# Designing a minibinder against NT5C

How can a small helical protein cover a surface that mixes acids, bases and greasy side chains? Burying hydrocarbon is generally favorable, but polar groups that lose their water need new partners. This site on a Planctomycetota cytosolic 5' deoxy(pyrimidine) nucleotidase, NT5C, poses that problem to a 63-residue minibinder.

Target sequence: MNPLAPLDAESQRFGLLVDMDGVLVDFVTAALRLHDRMDVGENWPAGTWDFPTVLGISDREFWHPIHEAGAEFWASLTSYPWCDELLSLIADSGDWSILTSPSHDPYCSAGKISWLQQRFGRGFRNFLVGPPKWLCARPDQLLIDDNDSNVRNFRARGGQAILFPQPWNENHALTIDRISYVREQLEQARAIG

Starting binder: RELTEDEKDFFDSKYSIMKGAYNSIKSSSSDSSDELRDKMRDKWYQYFGDDDSNFDEIYDAIR

In silico complex, binder last:
């Protein structure tokens, strides 16, 4: 039996796990449109994550029309204007994979995978789907996610993380400079290693 | 012929990702041109899977 060759000291040492919703794809605008509440998007209550509360409806009322639309809702989401710029920055910083948490509706997972395959090719398999994201946490892994709890939990388990600036999280004041913020954070993370 | 919006997104995204990877890999080594191309093709397989039919066109636009 031939033992594994030693890894090259210059081999990839930094991995990036990239969220979909709120980072690459605009879930919130699509959800607001389904609820006929586009009025809320421009005046989002700073730092408020609970989307049903922002809309003044129950959790069931929020998710029902989304799940009724099925896989197509997720498969047809629009990417953010920064999507390609962000992906280029991520690939410059290290090796990347998608890490996304679906709703418990199985058509959410199917639609997310369809979106990825439309964007990256039918053979695209460079993704992980499921909570909990912190199972992937280790010192040479960095999560980019718009959810405060995901970021906090990933860090608590020994990973690095960047809270992607969005109106609904603690970095809401950084949305005008979000890509610059991410670049700075990636530079700092690479320095720690 | 004109590319559809989906075809444009497909190529733009792969170009952007491969450009980022190229900048990092090129700056971190003194590989020959052939060695660098091989490393970049390996990243293509890692990121997008085994269908590398668009690799040469995209990589030639980057380098």
């Amino acid at each position: 039996m031939n033992p594994l060759a030693p890894l090259d000291a210059e081999s990839q040492r930094f991995g990036l796990l990239v969220d979909m919703d709120g980072v690459l794809v605009d879930f919130v605008t699509a959800a607001l449109r389904l609820h006929d509440r586009m009025d809320v998007g421009e005046n989002w209550p700073a730092g408020t994550w609970d989307f049903p509360t922002v809309l003044g409806i129950s959790d069931r009322e929020f998710w029902h029309p989304i799940h009724e639309a099925g896989a197509e809702f997720w498969a047809s989401l629009t990417s953010y204007p920064w999507c390609d710029e962000l992906l280029s920055l991520i690939a410059d910083s290290g090796d990347w994979s998608i890490l996304t948490s679906p709703s418990h509706d199985p058509y959410c997972s199917a639609g997310k995978i369809s979106w990825l395959q439309q964007r990256f090719g039918r053979g695209f398999r460079n993704f992980l789907v499921g909570p909990p994201k912190w199972l992937c946490a280790r010192p040479d892994q960095l999560l980019i996610d718009d959810n405060d709890s995901n970021v906090r939990n990933f860090r608590a388990r020994g990973g690095q993380a960047i809270l992607f600036p969005q109106p609904w999280n603690e970095n809401h004041a950084l949305t005008i400079d979000r890509i610059s913020y991410v670049r700075e954070q990636l530079e700092q993370a690479r320095a720690i290693g | 012929r004109e590319l559809t919006e989906d075809e444009k997104d497909f190529f733009d995204s792969k170009y952007s990702i491969m450009k980022g990877a190229y900048n990092s890999i090129k700056s971190s080594s003194s590989d020959s041109s052939d060695e660098l191309r091989d490393k970049m093709r390996d990243k293509w397989y890692q990121y997008f899977g085994d269908d590398d039919s668009n690799f040469d066109e995209i990589y030639d636009a980057i380098r």

All structures and binding outcomes here are computed, with no affinity measurements behind them.

The site includes the target's acidic Asp84, Asp92 and Asp95, basic Arg119 and Arg122, and hydrophobic Leu87, Trp96, Phe120 and Phe124. Every substitution is in the binder, and each variant is built on the running best and compared with it.

## Ser16 to Leu, Lys43 to His, Tyr47 to Phe

What follows from making these side chains less polar? The variant is predicted to destabilize the complex greatly, and no reliable placement emerges. Originally, Ser16 in helix 1 rests against target Asp84, while Lys43 and Tyr47 in helix 2 bond to target Asp95. Histidine is mostly neutral and phenylalanine lacks a hydroxyl, so that carboxylate may lose partners.

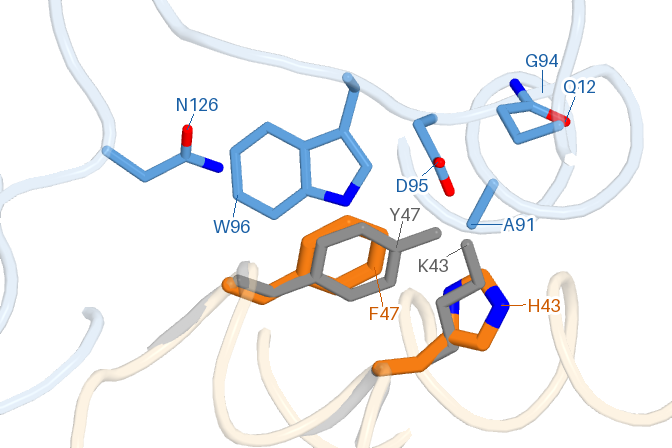
Tyr47 to Phe and Lys43 to His, overlaid on the earlier pose near target Asp95 and Trp96, with old side chains gray, new ones orange and target residues blue. Each close-up shows one of several predicted models, with close polar atoms joined by dashes; the description keeps to bonds found in a majority of the models.

## Phe10 to Tyr, Ser24 to Asn, Gln46 to Glu

How does this more polar set fare? Predicted binding is essentially unchanged, so the starting design remains the running best. In helix 1, Tyr10 still lies against target Phe120, and Asn24 reproduces serine's hydrogen bonds to target Asp92. Glu46 trades a hydrogen bond to target Asp95 for a like-charge approach, perhaps offset by a new bond between binder Asp6 and target Gln118.

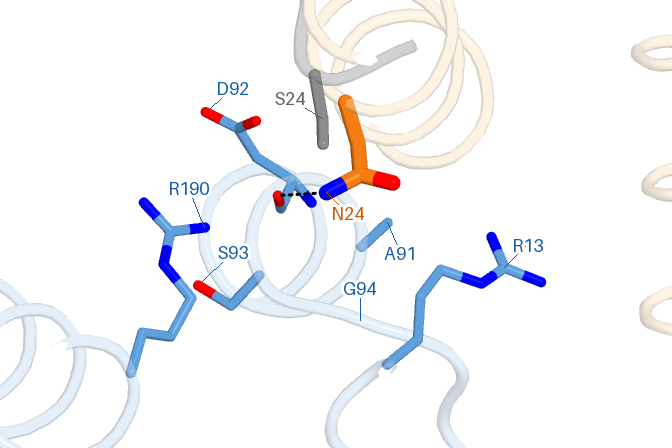
Ser24 to Asn beside target Ala91, Asp92 and Ser93.

## Asp9 to Gln, Phe10 to Asn, Ile17 to Arg, Lys19 to Asp

What does redistributing charge along helix 1 do? It is predicted to impair binding severely, leaving the binder's position uncertain. Ile17 normally nestles among target Leu87, Trp96 and Phe120, probably a costly place to bury arginine. Gln9 also gives up the charge that pairs with target Arg119, and Asn10 the ring that meets Phe120.

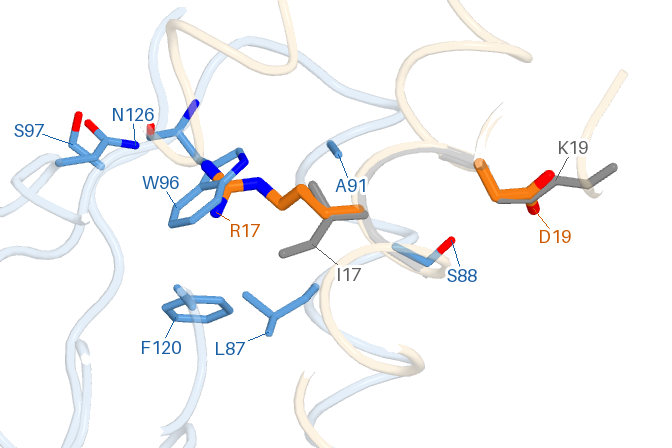
Ile17 to Arg and Lys19 to Asp, overlaid on the earlier pose near target Leu87, Ser88, Trp96 and Phe120.

## Ser13 to Gly, Ser16 to Pro, Ser24 to Arg

What happens when these helix 1 serines go? The variant is predicted to stabilize the complex and becomes the running best. Where Ser24 bonds to target Asp92, arginine stretches along Asp92, Ser93 and Gly94, hydrogen-bonds to the Ala91 backbone and forms a salt bridge with Asp95. That reach plausibly helps, though its contribution is not isolated. Pro16 preserves serine's contacts, while Gly13 surrenders hydrogen bonds to target Asp84 and Arg119.

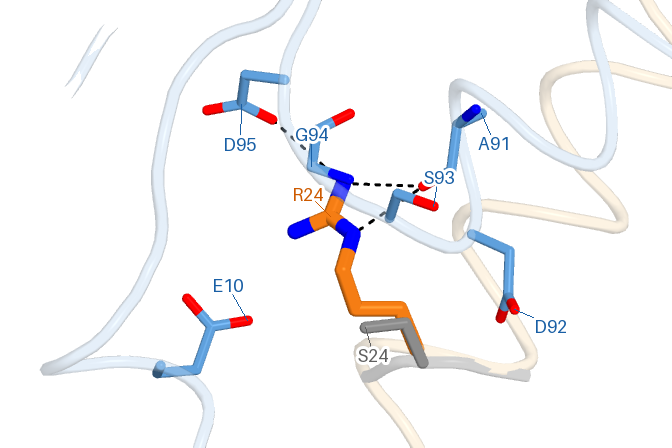
Ser24 to Arg beside target Ala91, Asp92 and Asp95.

## Pro16 to Asn, Ile17 to Thr, Phe48 to Gln

What is the effect of polar groups here? A large destabilization of the complex is predicted, with no dependable docking. Ile17 and helix 2's Phe48 both contact target Trp96 and Phe120. Threonine and glutamine offer those rings less hydrocarbon and are harder to strip of water, a likely penalty.

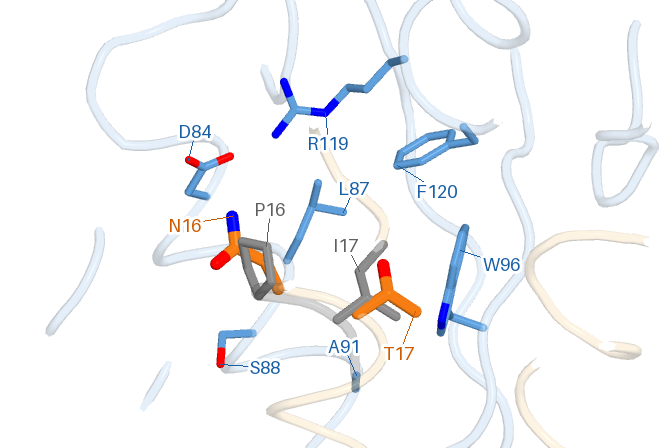
Ile17 to Thr and Pro16 to Asn, overlaid on the earlier pose near target Asp84, Leu87, Trp96 and Phe120.

## Gly20 to Asn, Ile25 to Tyr, Tyr47 to Phe, Asp50 to Glu

How does the complex respond to this mostly bulkier set? The substitutions are predicted to impair binding sharply, and the arrangement becomes unclear. Gly20 in helix 1 skims target Ser88, Ala91 and Asp92, so asparagine may crowd them. Phe47 again cannot hydrogen-bond to target Asp95. Binder positions 25 and 50 have little or no target contact beforehand.

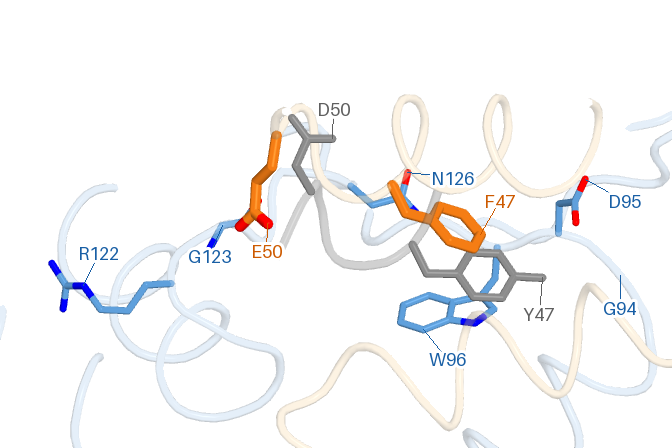
Tyr47 to Phe and Asp50 to Glu near target Asp95, Trp96 and Arg122.

## Asp6 to Glu, Asp9 to Asn, Phe10 to Asn

What comes of remodeling the start of helix 1? This variant is predicted to improve binding, and it becomes the running best. Asp6 has no lasting contact, whereas the longer Glu6 forms a salt bridge with target Arg122. Phe10 by now only brushes the surface, but Asn10 hydrogen-bonds to the backbone of target Gln118 and Arg119. These gains seem to outweigh a lost bond from binder Lys14 to the target Phe120 backbone. Asn9 makes only light contact.

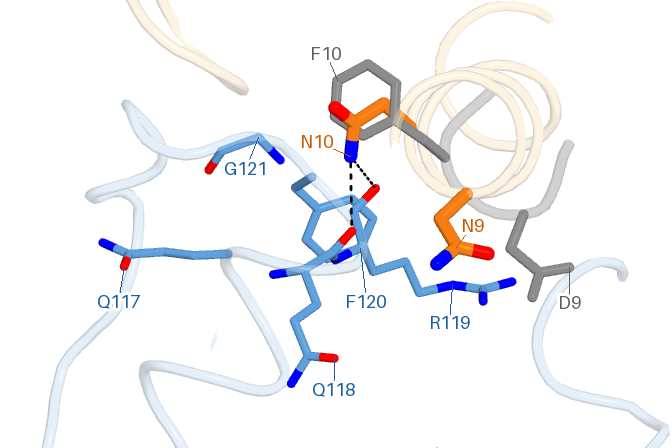
Phe10 to Asn and Asp9 to Asn beside target Gln118, Arg119 and Phe120.

## Ile17 to Leu, Gln46 to Asn, Phe48 to Val

What if polarity stays similar but shapes change? The complex is predicted to be strongly destabilized, with no convincing fit. Leucine branches differently from Ile17, valine covers less of the target's aromatic patch than Phe48, and asparagine may fall short of target Asp95, which Gln46 reaches. Hydrophobicity may therefore need the matching shape.

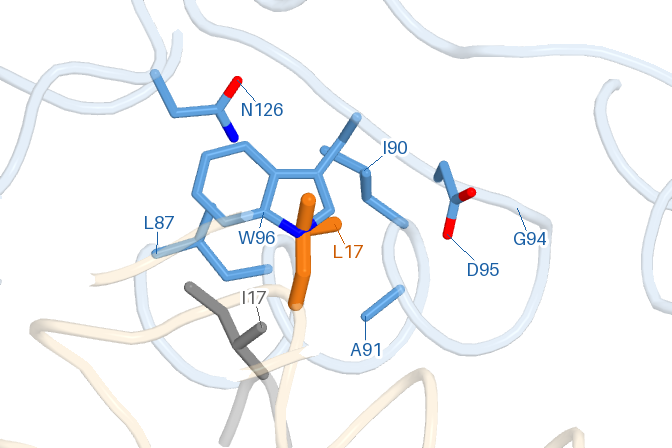
Ile17 to Leu, overlaid on the earlier pose near target Leu87, Ala91 and Trp96.

## Ile17 to Val, Gly20 to Arg, Ser28 to Asp

How does moving bulk along helix 1 play out? It is predicted to impair binding markedly. Val17 retains only target Phe120 among isoleucine's partners. Arg20 hydrogen-bonds to target Ser88 but approaches the similarly charged Arg119. The binder shifts, and despite new contacts with target Arg122 and Asn126, its Glu6 salt bridge and Asn10 hydrogen bonds disappear.

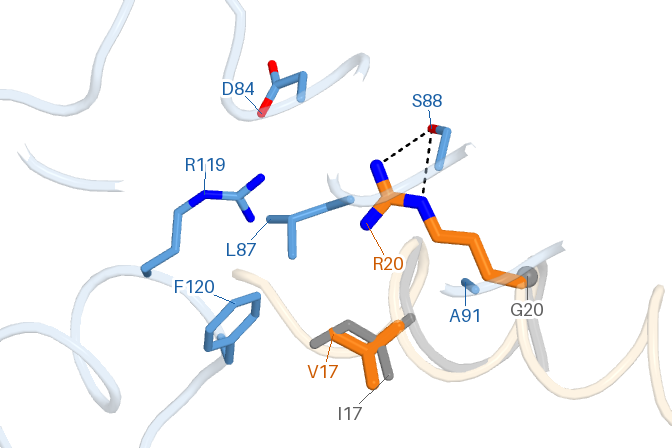
Gly20 to Arg and Ile17 to Val near target Ser88, Arg119 and Phe120, with the old binder overlaid on the new pose.

## Pro16 to Asn, Arg24 to Asn, Tyr47 to Met

Where does this combination lead? It is predicted to destabilize the complex severely, and no binding mode is well supported. Asparagine lacks Arg24's charge and reach, and methionine lacks Tyr47's hydroxyl and ring. Both original residues engage target Asp95, so the cost may center there.

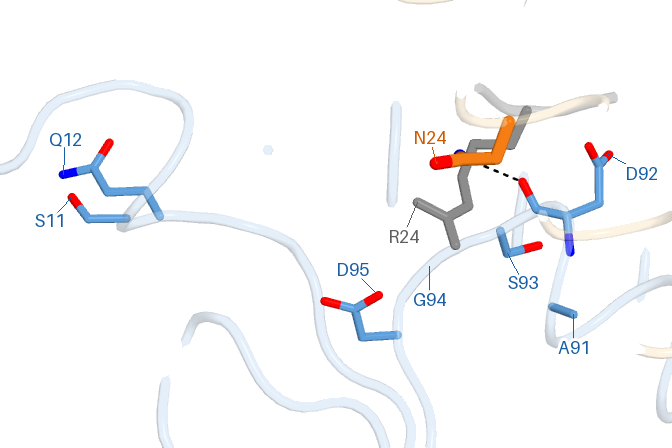
Arg24 to Asn near target Ala91, Asp92 and Asp95.

## Lys14 to Asn, Ala21 to Met, Arg24 to Leu, Gln46 to Leu

What does extra hydrocarbon bring? Binding is predicted to be badly impaired, with the docking unresolved. Neither leucine can replace the polar bonds that Arg24 and Gln46 make to target Asp95. Asn14 may also lose lysine's contact with target Phe120, and Met21 may crowd target Ala91 and Asp92.

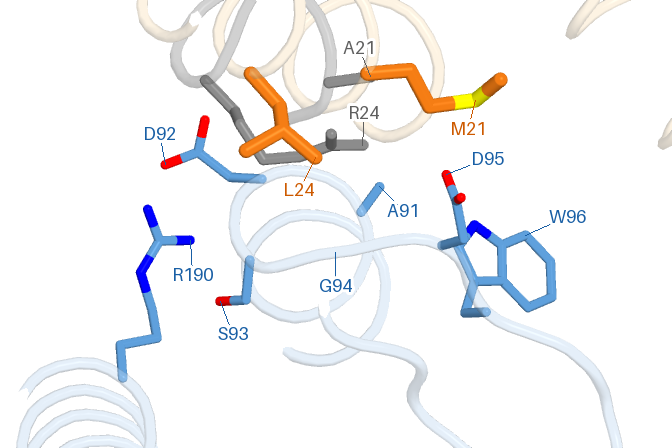
Arg24 to Leu and Ala21 to Met near target Ala91, Asp92 and Asp95.

## Asn10 to Tyr, Ile17 to Gln, Tyr47 to Arg, Phe48 to Tyr

What happens when each replacement carries a polar tip? The prediction is a heavily destabilized complex without a trustworthy geometry. Positions 17, 47 and 48 all adjoin target Trp96, where added polarity is probably unwelcome. Tyr10, tolerated earlier, now replaces an amide that bonds to the target backbone.

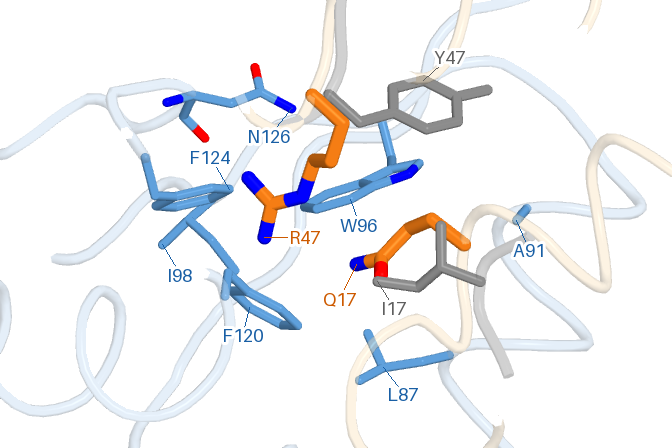
Tyr47 to Arg and Ile17 to Gln, overlaid on the earlier pose near target Leu87, Trp96 and Phe120.

## Gly13 to Ser, Tyr47 to Phe, Gly49 to Ile

How do these glycine and tyrosine substitutions fare? They are predicted to impair binding greatly, and the binder finds no clear seat. The hydroxyl that bonds to target Asp95 is missing again. Ile49 may also strain the binder loop beside target Gly123, since glycine permits backbone angles that isoleucine resists.

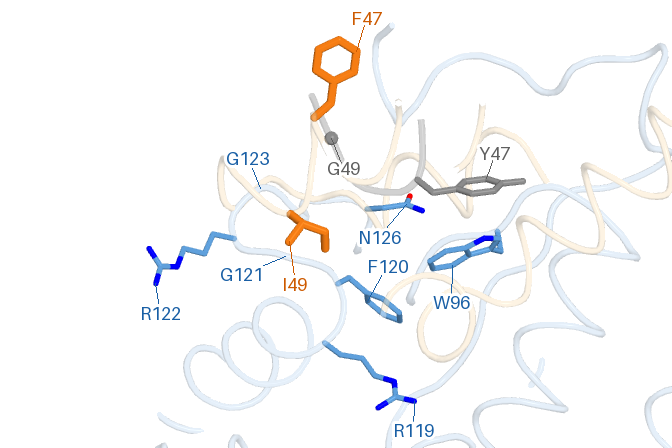
Tyr47 to Phe and Gly49 to Ile, overlaid on the earlier pose near target Trp96, Gly123 and Asn126.

## Asp12 to Pro, Lys19 to Pro, Lys43 to Arg

What do prolines and an exchange of bases produce? The variant is predicted to destabilize the complex drastically, leaving its structure in doubt. Asp12 and Lys19 only graze the target, and arginine keeps the charge with which Lys43 binds target Asp95, so contacts explain little. Additional prolines around binder Pro16 may distort helix 1.

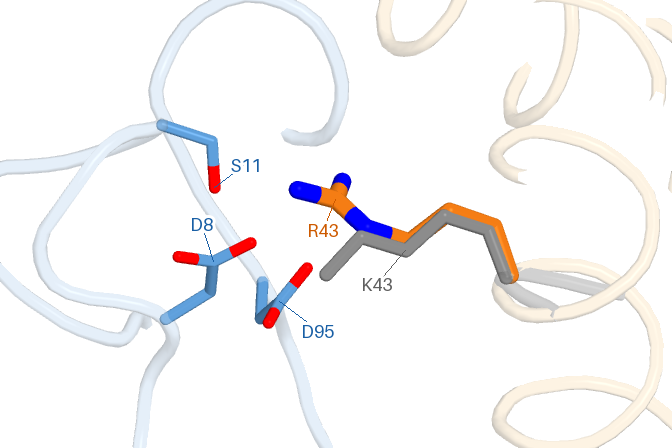
Lys43 to Arg, overlaid on the earlier pose near target Asp95.

## Asp12 to Asn, Gly13 to Leu, Phe48 to Leu

What results from a leucine in each contacting helix? A large impairment of binding is predicted. Leu13 gains packing against target Arg119 and Phe120, but Leu48 loses Trp96 and only skims Phe120 and Phe124. The binder moves and forfeits its Glu6 and Asn10 bonds, which suggests that the new packing comes at the expense of the overall fit.

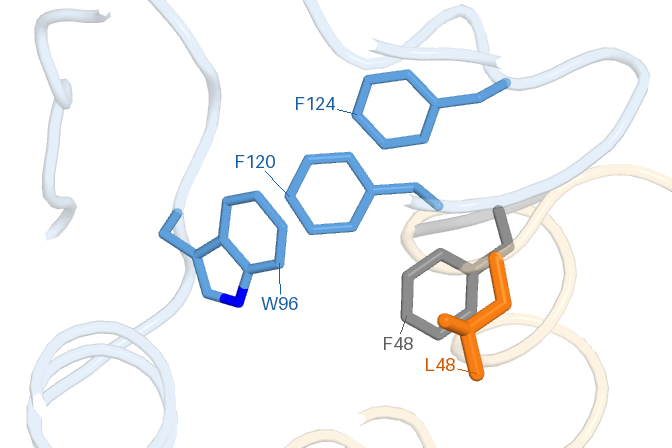
Phe48 to Leu beside target Trp96, Phe120 and Phe124.

## Ala21 to Thr, Asp31 to Leu, Asn54 to Gln, Glu57 to Asp

What effect does this scattered set have? It is predicted to stabilize the complex and is carried forward as the running best. Thr21, like alanine, lightly touches target Ala91 and Asp92. Leu31 in a loop and Gln54 and Asp57 in helix 3 make no persistent target contact. The contacts do not explain this gain.

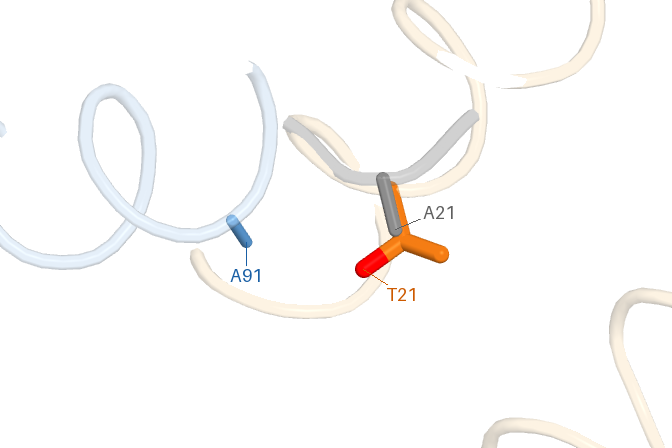
Ala21 to Thr beside target Ala91.

## Glu6 to Tyr, Lys19 to Arg, Arg24 to Phe, Gln46 to Leu

What happens when rings and hydrocarbon replace polar groups? Binding is predicted to be substantially impaired. Phe24 still lies along target Asp92, Ser93 and Gly94 but cannot pair with Asp95. Tyr6 loses target Arg122, Leu46 loses Asp95, and Asn10's hydrogen bonds vanish too. Surface coverage apparently cannot replace those polar links.

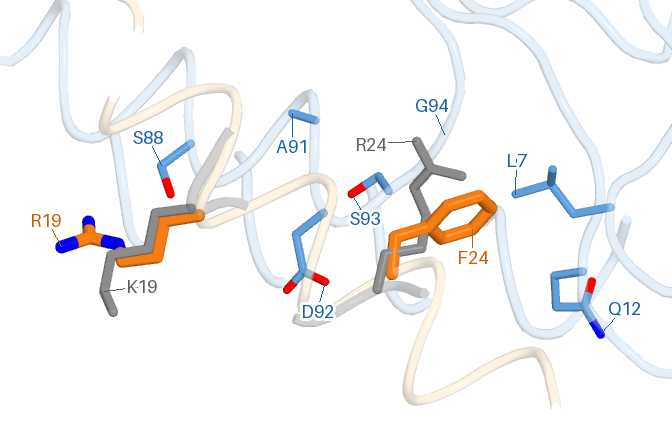
Arg24 to Phe and Lys19 to Arg near target Ser88, Asp92 and Gly94.

## Glu6 to Ala, Gly20 to Leu, Lys43 to Ser

How does trading charges for bulk elsewhere turn out? The variant is predicted to destabilize the complex profoundly, and no credible placement remains. Ala6 and Ser43 cannot form the salt bridges to target Arg122 and Asp95, while Leu20 probably crowds the target helix around Ala91.

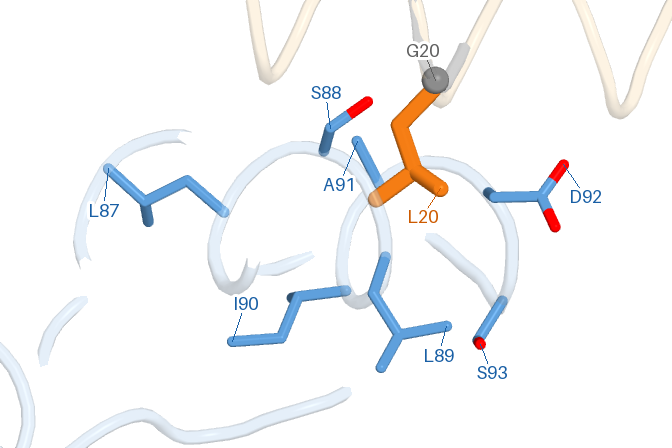
Gly20 to Leu, overlaid on the earlier pose near target Ser88, Ala91 and Asp92.

## What this target wants from a binder

The overall best design carries Glu6, Asn9, Asn10, Gly13, Pro16, Thr21, Arg24, Leu31, Gln54 and Asp57. It is predicted to bind far better than the starting design, through a confidently modeled interface.

Final binder: RELTEEEKNNFDGKYPIMKGTYNRIKSSSSLSSDELRDKMRDKWYQYFGDDDSQFDDIYDAIR

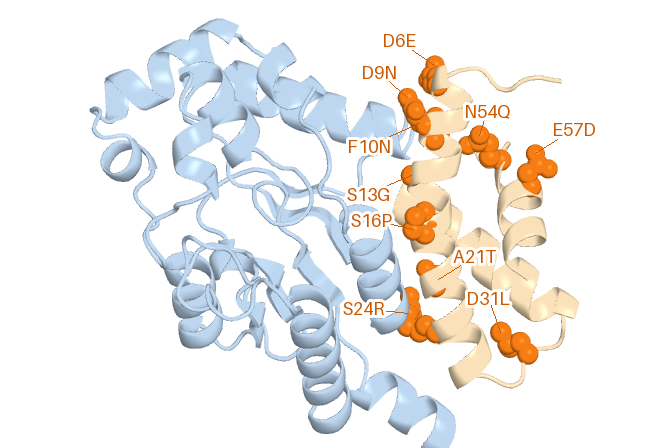
The final complex, with the target pale blue, the binder pale orange and side chains that differ from the start as orange spheres.

Because substitutions always come in groups, preferences at single positions are inferences. The predictions favor a closely fitted hydrophobic center, with binder Ile17 against target Leu87, Trp96 and Phe120, and binder Phe48 against Trp96, Phe120 and Phe124. Around target Asp95 they favor positive charges and hydrogen-bond donors: Arg24, Lys43, Tyr47 and, less strictly, Gln46. Near the start of helix 1, they favor a long acid at position 6 for target Arg122 and an amide at position 10 for the Gln118 and Arg119 backbone.

The predictions disfavor polar or smaller residues at binder positions 17 and 48, bulk at 13 and 20, loss of the Tyr47 hydroxyl, further prolines in helix 1, and hydrocarbon in place of the charges that pair with the target.